The target is TusB, a sulfurtransferase complex subunit from a Theionarchaea archaeon.

Target sequence, possibly a single domain: MLYIVNKSPYSSHSLESCLKIAKEGDSVLLIEDGVLGVSHELVSKTQEKGISVYVLEADAHARGIQSPIPVVDYGGFVDLVAADGVVTWS

The site includes helix residues K45, E48, K49, G76, D79 and L80, strand residue Y54, and loop residues E24, P70 and V72.

The binder is an antibody Fv, numbered sequentially along each chain, and starts as: VH: QVQLQQSGSEMARPGASVKLPCKASGDNFVNRDFHWVKQRHGHGPEWIGNITPVTNQANYAEKFKNKVTLTVDRSSRTVYMHLSRLTSEDSAVYYCTRQDKGQPGAYWGQGTSLTVSS VL: DILMTQTPLSLPVSLGDQASISCRSSQNLLSSEGNNRLEWYLQRPGQSPKLLIYKASNRASGVPDRFSGSGSGTDFTLKISRVEAEDLGIYYCFQYRGDPFTFGGGTKLEIK

Backbone model:
Amino acid sequence: MLYIVNKSPYSSHSLESCLKIAKEGDSVLLIEDGVLGVSHELVSKTQEKGISVYVLEADAHARGIQSPIPVVDYGGFVDLVAADGVVTWS
Amino acid sequence: QVQLQQSGSEMARPGASVKLPCKASGDNFVNRDFHWVKQRHGHGPEWIGNITPVTNQANYAEKFKNKVTLTVDRSSRTVYMHLSRLTSEDSAVYYCTRQDKGQPGAYWGQGTSLTVSS
Amino acid sequence: DILMTQTPLSLPVSLGDQASISCRSSQNLLSSEGNNRLEWYLQRPGQSPKLLIYKASNRASGVPDRFSGSGSGTDFTLKISRVEAEDLGIYYCFQYRGDPFTFGGGTKLEIK
């Protein structure tokens, strides 16, 4: 399952709530304001559960963020959506 | 069903470079880590590194950082391991593996036997 | 690097015997979520390694129930309740808790 999170963990519970449902082997993609959370401890907690966390490069770049977690371009975003079932978590 | 196709045998001379393919078939490719393992004849396996196709991000064991480069071609669903400045120490079987549900070695290729000799 | 120490290095058995293989890690393999990042592999002659056990105690798909894994933290055990001819080969433990990922030195299960 791919979960798309578009809100900052500093201003929303979206990522935290997503973690209650996501399982080992699932993926999380941070987009829009969700990319503000790339250094949040919830991301580390997610990765420890065996969940892959990615950030959309364009949205990180637009906000001046150098991501410490893996980035995907728009082609990678399309490939992720095509490869798995998708849930938007807002 | 997931299958990882590797070349059977590769020959190279000392100082050359070689590019070893791992072609994946099955359902998932872009969001699964691929790992490479070296095994010299009569020795145990040794983890080299991994790559995630969707991010094109690779990680390497320190021992291999100046020897190995991992790349991916998403359109052909193929991961490549590039070995440079070959020596006889690089003669080994090289396995590619694909993770599943956090298990790094859920699927294994049959291995490529690389022989480096003058 | 996390050192993985296997004992014994060689384990001669008769078919039908119980076999027990030990793996000890130099660092704790238990993740913050409570999972041991420890796997067991069997490599038969001329073959690639095959995953037997993941997360220290879970059998991989298609692995017979005569294989069982136990232990936590730094001490792990693989048991085979009744050894069959297809079980002969070299067993490796493997950790993916710390970078680089590392294998144990191997235990050769062979006929007396």
């Amino acid at each position: 399952m791919l979960y798309i999170v578009n809100k900052s963990p500093y201003s929303s519970h979206s990522l935290e709530s997503c973690l209650k449902i996501a399982k080992e082997g699932d993926s999380v993609l941070l987009i829009e304001d969700g990319v503000l959370g790339v250094s949040h401890e919830l991301v580390s907690k997610t990765q420890e559960k065996g969940i892959s966390v990615y950030v959309l490069e364009a949205d990180a770049h637009a906000r001046g963020i150098q991501s410490p977690i893996p980035v995907v371009d728009y082609g990678g975003f399309v490939d992720l959506v095509a490869a798995d079932g998708v849930v938007t978590w807002s | 069903q997931v299958q990882l196709q590797q070349s059977g045998s590769e020959m190279a001379r000392p100082g050359a470079s070689v590019k070893l393919p791992c072609k994946a078939s099955g359902d998932n490719f872009v969001n699964r880590d691929f790992h490479w393992v070296k095994q010299r004849h009569g020795h145990g396996p040794e983890w080299i590194g991994n790559i995630t196709p969707v991010t094109n991000q690779a990680n390497y064991a320190e021992k291999f950082k100046n020897k190995v480069t991992l790349t991916v071609d998403r359109s052909s669903r193929t991961v490549y391991m590039h070995l440079s400045r070959l020596t006889s120490e690089d003669s080994a079987v090289y396995y590619c593996t694909r993770q599943d549900k956090g298990q790094p070695g859920a699927y294994w290729g049959q291995g490529t036997s690389l022989t480096v000799s003058s | 690097d996390i050192l993985m120490t296997q004992t014994p290095l060689s384990l001669p058995v008769s078919l039908g015997d119980q076999a027990s293989i030990s793996c000890r890690s130099s660092q704790n393999l238990l993740s913050s979520e409570g999972n041991n990042r420890l796997e067991w592999y069997l490599q038969r002659p001329g073959q690639s390694p095959k995953l037997l056990i993941y997360k220290a105690s879970n059998r991989a798909s298609g692995v017979p129930d005569r294989f069982s894994g136990s232990g936590s933290g730094t001490d792990f055990t693989l048991k085979i309740s009744r050894v069959e001819a297809e079980d002969l080969g070299i067993y490796y433990c493997f950790q993916y808790r710390g970078d680089p990922f590392t294998f144990g030195g191997g235990t050769k299960l062979e006929i007396k």

All structures and binding verdicts here come from computation, not experiment. Each trial alters the incumbent, the best design so far, and only improvements carry forward.

## Trial 1

Problem: Heavy-chain N31 rests against target L80, and light-chain E33 against target E48 and K49. What does heavy-chain N31T + light-chain E33L do?

Solution: It ranks worse. No reliable binding pose emerges, and neither swap can be singled out.

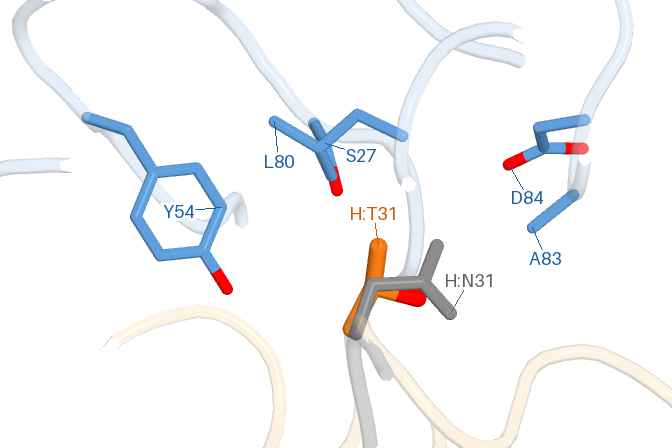
Heavy-chain N31T near target Y54, L80 and A83, with the old side chain gray, the new orange and the target blue. Each close-up shows one of several predicted models, with close polar atoms joined by dashes; the description keeps to bonds found in a majority of the models.

## Trial 2

Problem: Light-chain S31 grazes target E48, while light-chain R37 hydrogen-bonds to that residue's backbone. How does S31G + R37E fare?

Solution: It ranks about the same. Neither replacement keeps a steady contact, suggesting that the old contacts contribute little here.

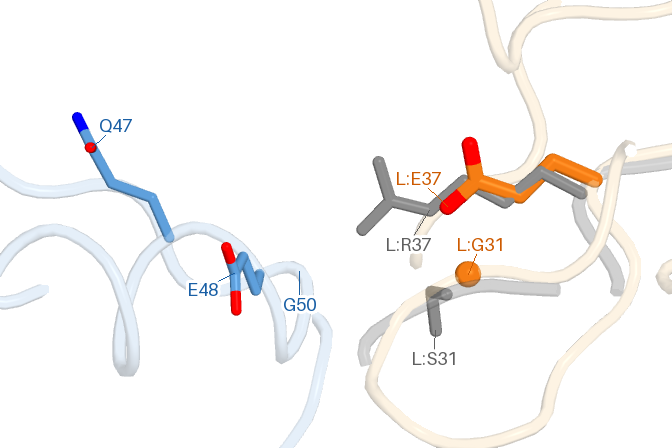
Light-chain S31G + R37E beside target Q47, E48 and G50.

## Trial 3

Problem: Heavy-chain K101 brushes target E24 and G25, and heavy-chain G102 brushes E24. What follows from K101Y + G102F?

Solution: Predicted affinity falls sharply, and the pose becomes uncertain. Two aromatic rings may crowd CDR-H3, or the positive charge near target E24 may matter.

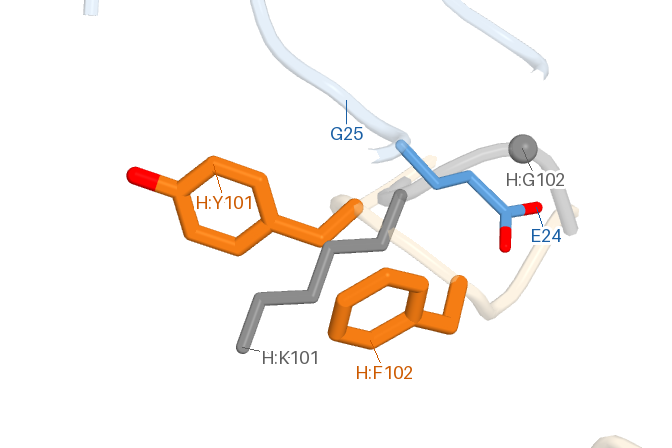
Heavy-chain K101Y + G102F beside target E24 and G25.

## Trial 4

Problem: Light-chain D99, in CDR-L3, has no steady target contact. Does D99T matter?

Solution: The swap is predicted to be harmless, but is not kept. Threonine finds no partner either, which probably explains the tie.

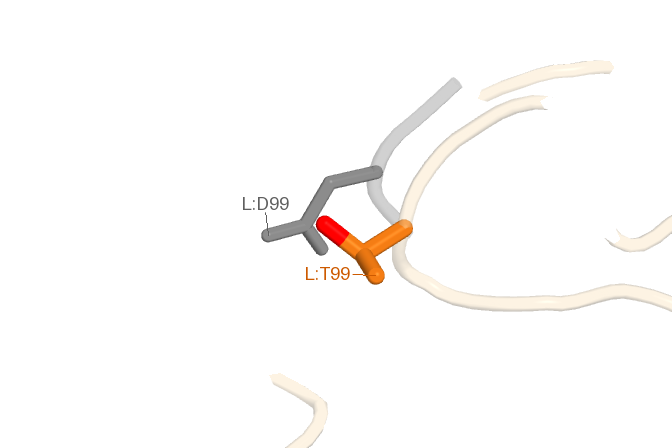
Light-chain D99T, with no target residue close enough to draw.

## Trial 5

Problem: Light-chain R37 hydrogen-bonds to target E48's backbone, and light-chain K55 forms a salt bridge with target E24. How does R37L + K55Y compare?

Solution: It ranks lower, without a dependable pose. Removing two positive charges near target glutamates may be too much at once.

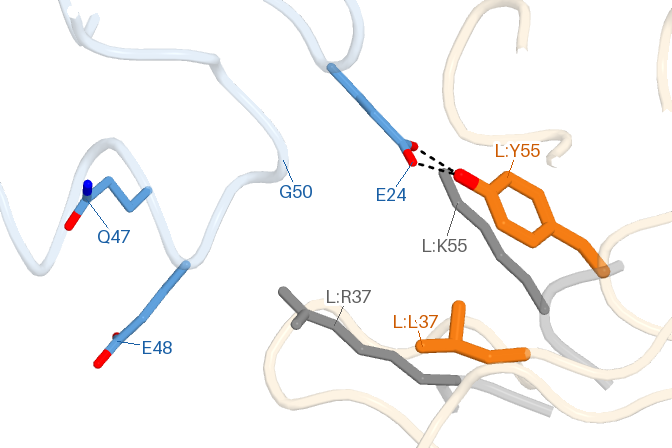
Light-chain R37L + K55Y near target E24 and E48.

## Trial 6

Problem: Heavy-chain T52 lightly touches target Y54, as light-chain S32 does target E48. What comes of heavy-chain T52H + light-chain S32R?

Solution: The pair is predicted to be very harmful, and the antibody cannot be placed reliably. Either larger side chain might overfill its space.

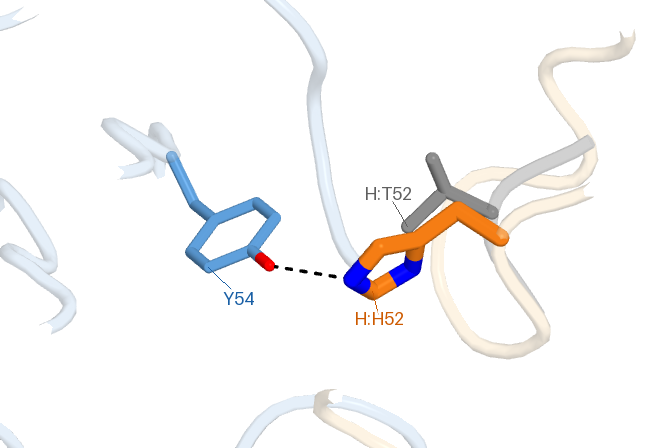
Heavy-chain T52H beside target Y54.

## Trial 7

Problem: Heavy-chain V54, in CDR-H2, nestles among target Y54, V72, G76 and L80. What does V54Y do?

Solution: Predicted affinity falls, and no convincing pose remains. This largely hydrophobic patch probably fits compact valine better than a long, hydroxyl-tipped aromatic.

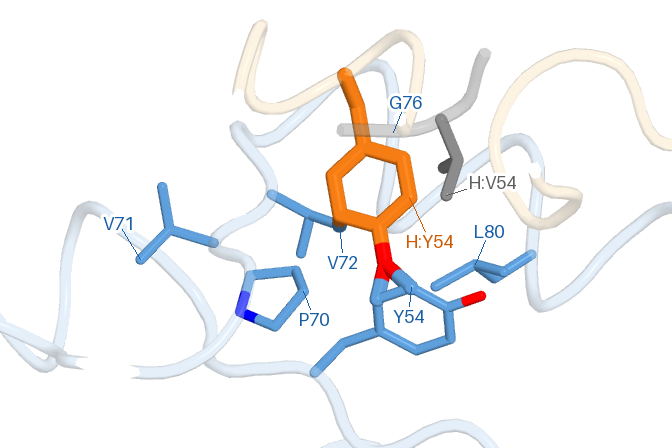
Heavy-chain V54Y among target Y54, V72, G76 and L80.

## Trial 8

Problem: Heavy-chain R32 skims target G25, and heavy-chain V54 occupies that same hydrophobic patch. How does R32K + V54I rank?

Solution: It ranks far worse, with the pose unresolved. Both swaps preserve chemical class, so exact shape seems to matter at one or both positions.

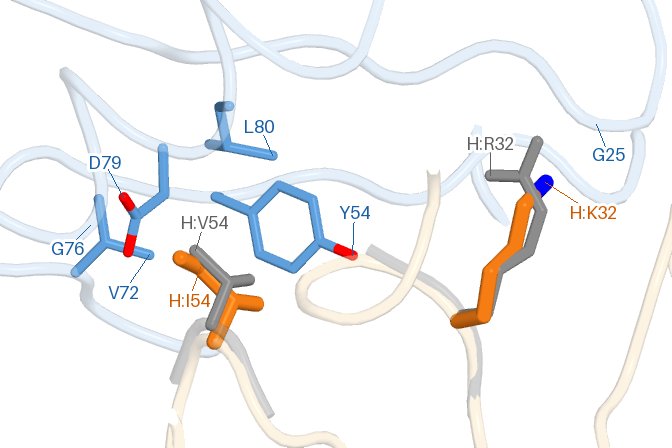
Heavy-chain R32K + V54I near target G25, Y54, V72 and L80.

## Trial 9

Problem: Heavy-chain R32 just reaches target G25, and light-chain R37 bonds to target E48's backbone. What about heavy-chain R32Y + light-chain R37K?

Solution: Predicted affinity falls steeply, leaving no trustworthy pose. Trial 2 tolerates losing light-chain R37, so suspicion falls on the heavy-chain swap, though it is not isolated.

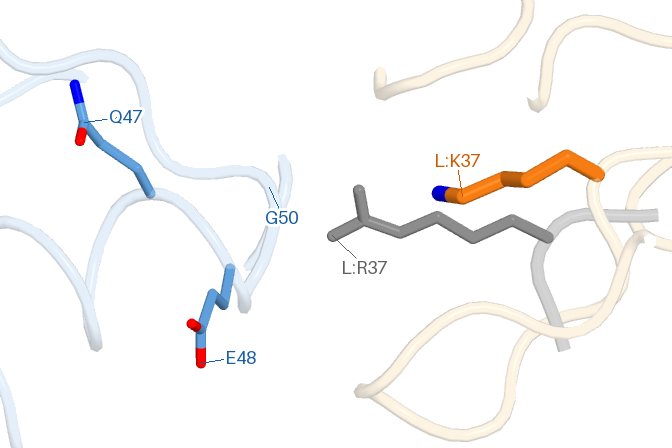
Light-chain R37K beside target Q47, E48 and G50.

## Trial 10

Problem: Heavy-chain N28 grazes target A83, and light-chain K55 pairs with target E24. How does heavy-chain N28Y + light-chain K55Y fare?

Solution: The ranking holds about level, so the incumbent stays. Heavy-chain Y28 brushes target A83 and D84, while light-chain Y55 lies against and hydrogen-bonds to target E24. Light-chain R37 gains a salt bridge to E24, perhaps replacing the lost one.

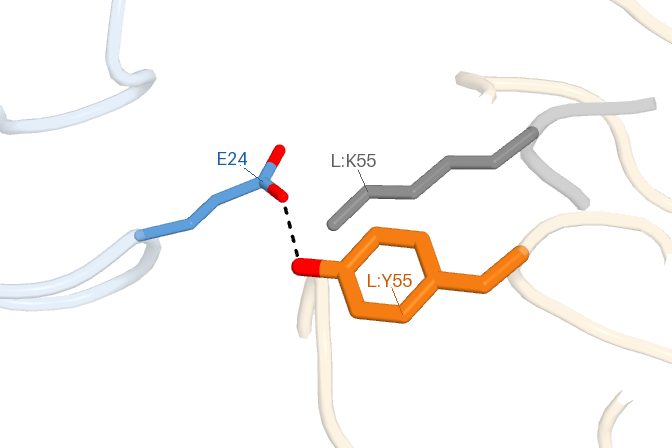
Light-chain K55Y beside target E24.

## Trial 11

Problem: Heavy-chain T55, in CDR-H2, leans on target Y54 and P70. What does T55A do?

Solution: It ranks better and becomes the incumbent. Alanine keeps only the P70 contact. Elsewhere, heavy-chain K101 settles against target E24, and heavy-chain R74 loses its salt bridge to target D73. A small nonpolar side chain may seat the loop more comfortably against proline.

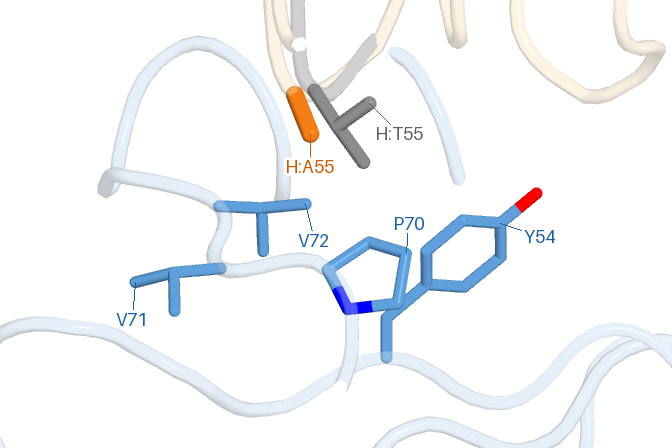
Heavy-chain T55A near target Y54 and P70.

## Trial 12

Problem: Heavy-chain Q57 now skims target I69, P70 and V71, while light-chain E33 lies against target E48 and K49. What follows from heavy-chain Q57Y + light-chain E33Y?

Solution: Predicted affinity rises, and both swaps are kept. Heavy-chain Y57 packs against target P70 and light-chain Y33 against target E48 and K49, while heavy-chain K101 loses its packing with target E24. Rings suit proline and the carbon stretches of charged side chains, so either tyrosine could be responsible.

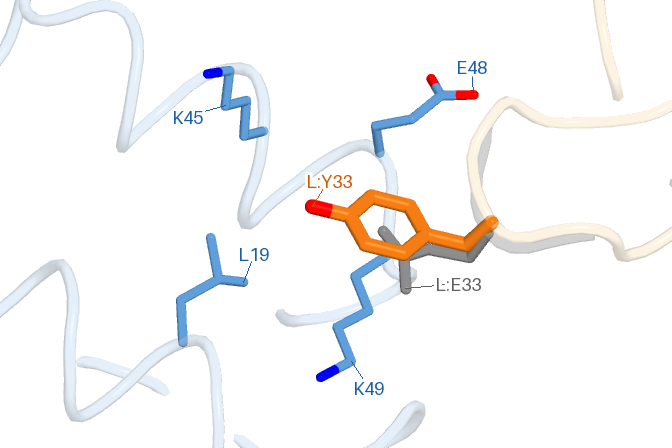
Light-chain E33Y near target K45, E48 and K49, with the old binder laid onto the new pose.

## Trial 13

Problem: Light-chain S31 makes slight contact with target E48, and light-chain D99 has no steady partner. How does S31N + D99T compare?

Solution: The pair ranks higher and carries forward. Light-chain N31 presses against target E48 and hydrogen-bonds to its backbone, while T99 stays unengaged. Light-chain Y33 adds packing and a backbone hydrogen bond with target K45, and light-chain R37 gains a salt bridge to target E24. Asparagine's longer reach is the likelier cause, since D99T alone is neutral in an earlier incumbent.

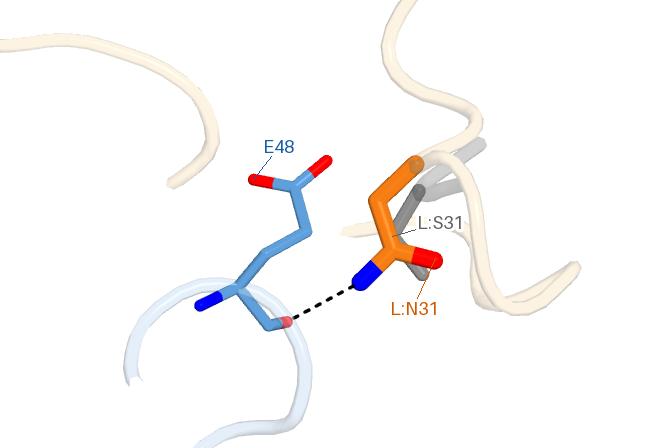
Light-chain S31N beside target E48.

## Trial 14

Problem: Heavy-chain V30, in CDR-H1, sits against target D79. What does V30L do?

Solution: It is predicted to be harmful. Leucine still meets D79, so the contacts do not explain the loss.

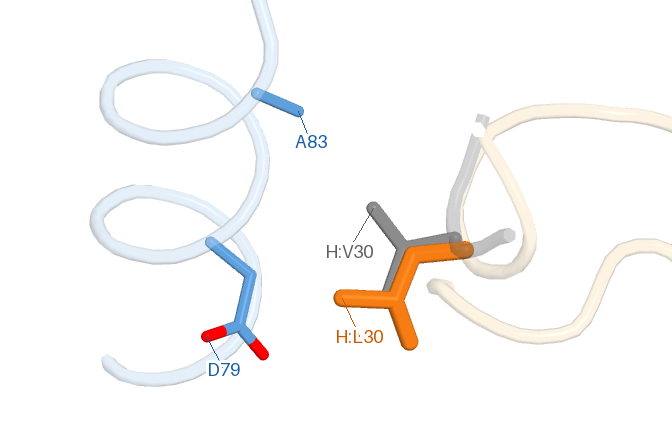
Heavy-chain V30L beside target D79 and A83.

## Trial 15

Problem: Heavy-chain V30 contacts target D79, while heavy-chain P104 has no steady target contact. How does V30L + P104A rank?

Solution: It ranks lower. Leucine retains the D79 contact, alanine makes none, and heavy-chain R32 gains a hydrogen bond to target G25's backbone. The cost of V30L probably persists.

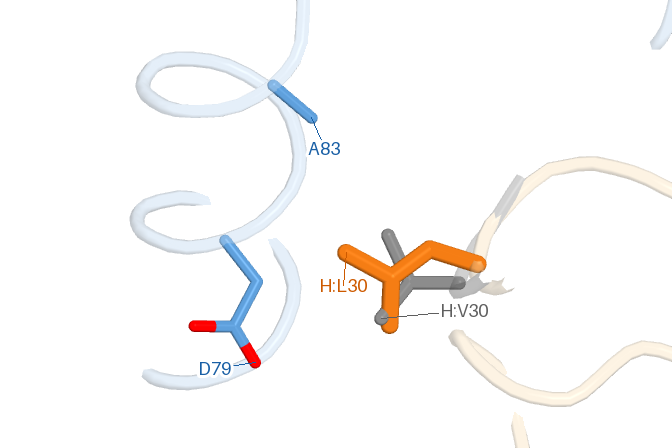
Heavy-chain V30L near target D79 and A83.

## Trial 16

Problem: Heavy-chain V30 meets target D79. Light-chain Y33 covers target K45, E48 and K49 and bonds to K45's backbone. What comes of heavy-chain V30T + light-chain Y33M?

Solution: It ranks far worse. The pose changes, and neither replacement holds a steady contact. One or both of the old residues may anchor the antibody's orientation.

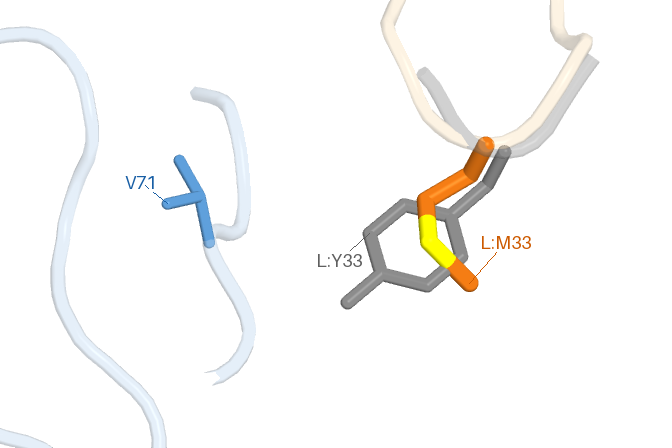
Light-chain Y33M with target V71, the old binder laid onto the new pose.

## What the target wants

The best design, from trial 13, carries heavy-chain T55A + Q57Y and light-chain S31N + E33Y + D99T. It ranks far better than the start, and its interface is confidently predicted.

Final sequence: VH: QVQLQQSGSEMARPGASVKLPCKASGDNFVNRDFHWVKQRHGHGPEWIGNITPVANYANYAEKFKNKVTLTVDRSSRTVYMHLSRLTSEDSAVYYCTRQDKGQPGAYWGQGTSLTVSS VL: DILMTQTPLSLPVSLGDQASISCRSSQNLLNSYGNNRLEWYLQRPGQSPKLLIYKASNRASGVPDRFSGSGSGTDFTLKISRVEAEDLGIYYCFQYRGTPFTFGGGTKLEIK

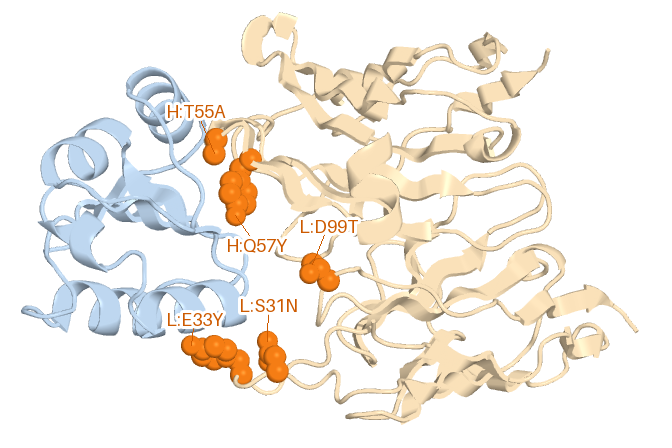
The final complex, with the target pale blue, the binder pale orange and changed side chains as orange spheres.

On the heavy chain, the predictions favor close-fitting packing: valine at 54 on the patch around target Y54 and L80, with T52 alongside, and small alanine at 55 and aromatic tyrosine at 57 against target P70. Heavy-chain V30 rests on target D79, which also forms a salt bridge with heavy-chain R74.

On the light chain, they favor a hydrogen-bonding asparagine at 31 and a tyrosine at 33 against the target's K45 to K49 helix, where light-chain S32 adds a backbone hydrogen bond. Positive side chains meet the target's glutamates, with light-chain R37 and K55 at target E24 and light-chain R97 at target E48.

The predictions argue against heavy-chain V30L and V54Y. On evidence from paired swaps only, they also discourage replacing heavy-chain R32, removing both positive charges at light-chain 37 and 55, and putting leucine or methionine at light-chain 33. The same caution applies to adding bulk at heavy-chain 52, 101 or 102, or at light-chain 32.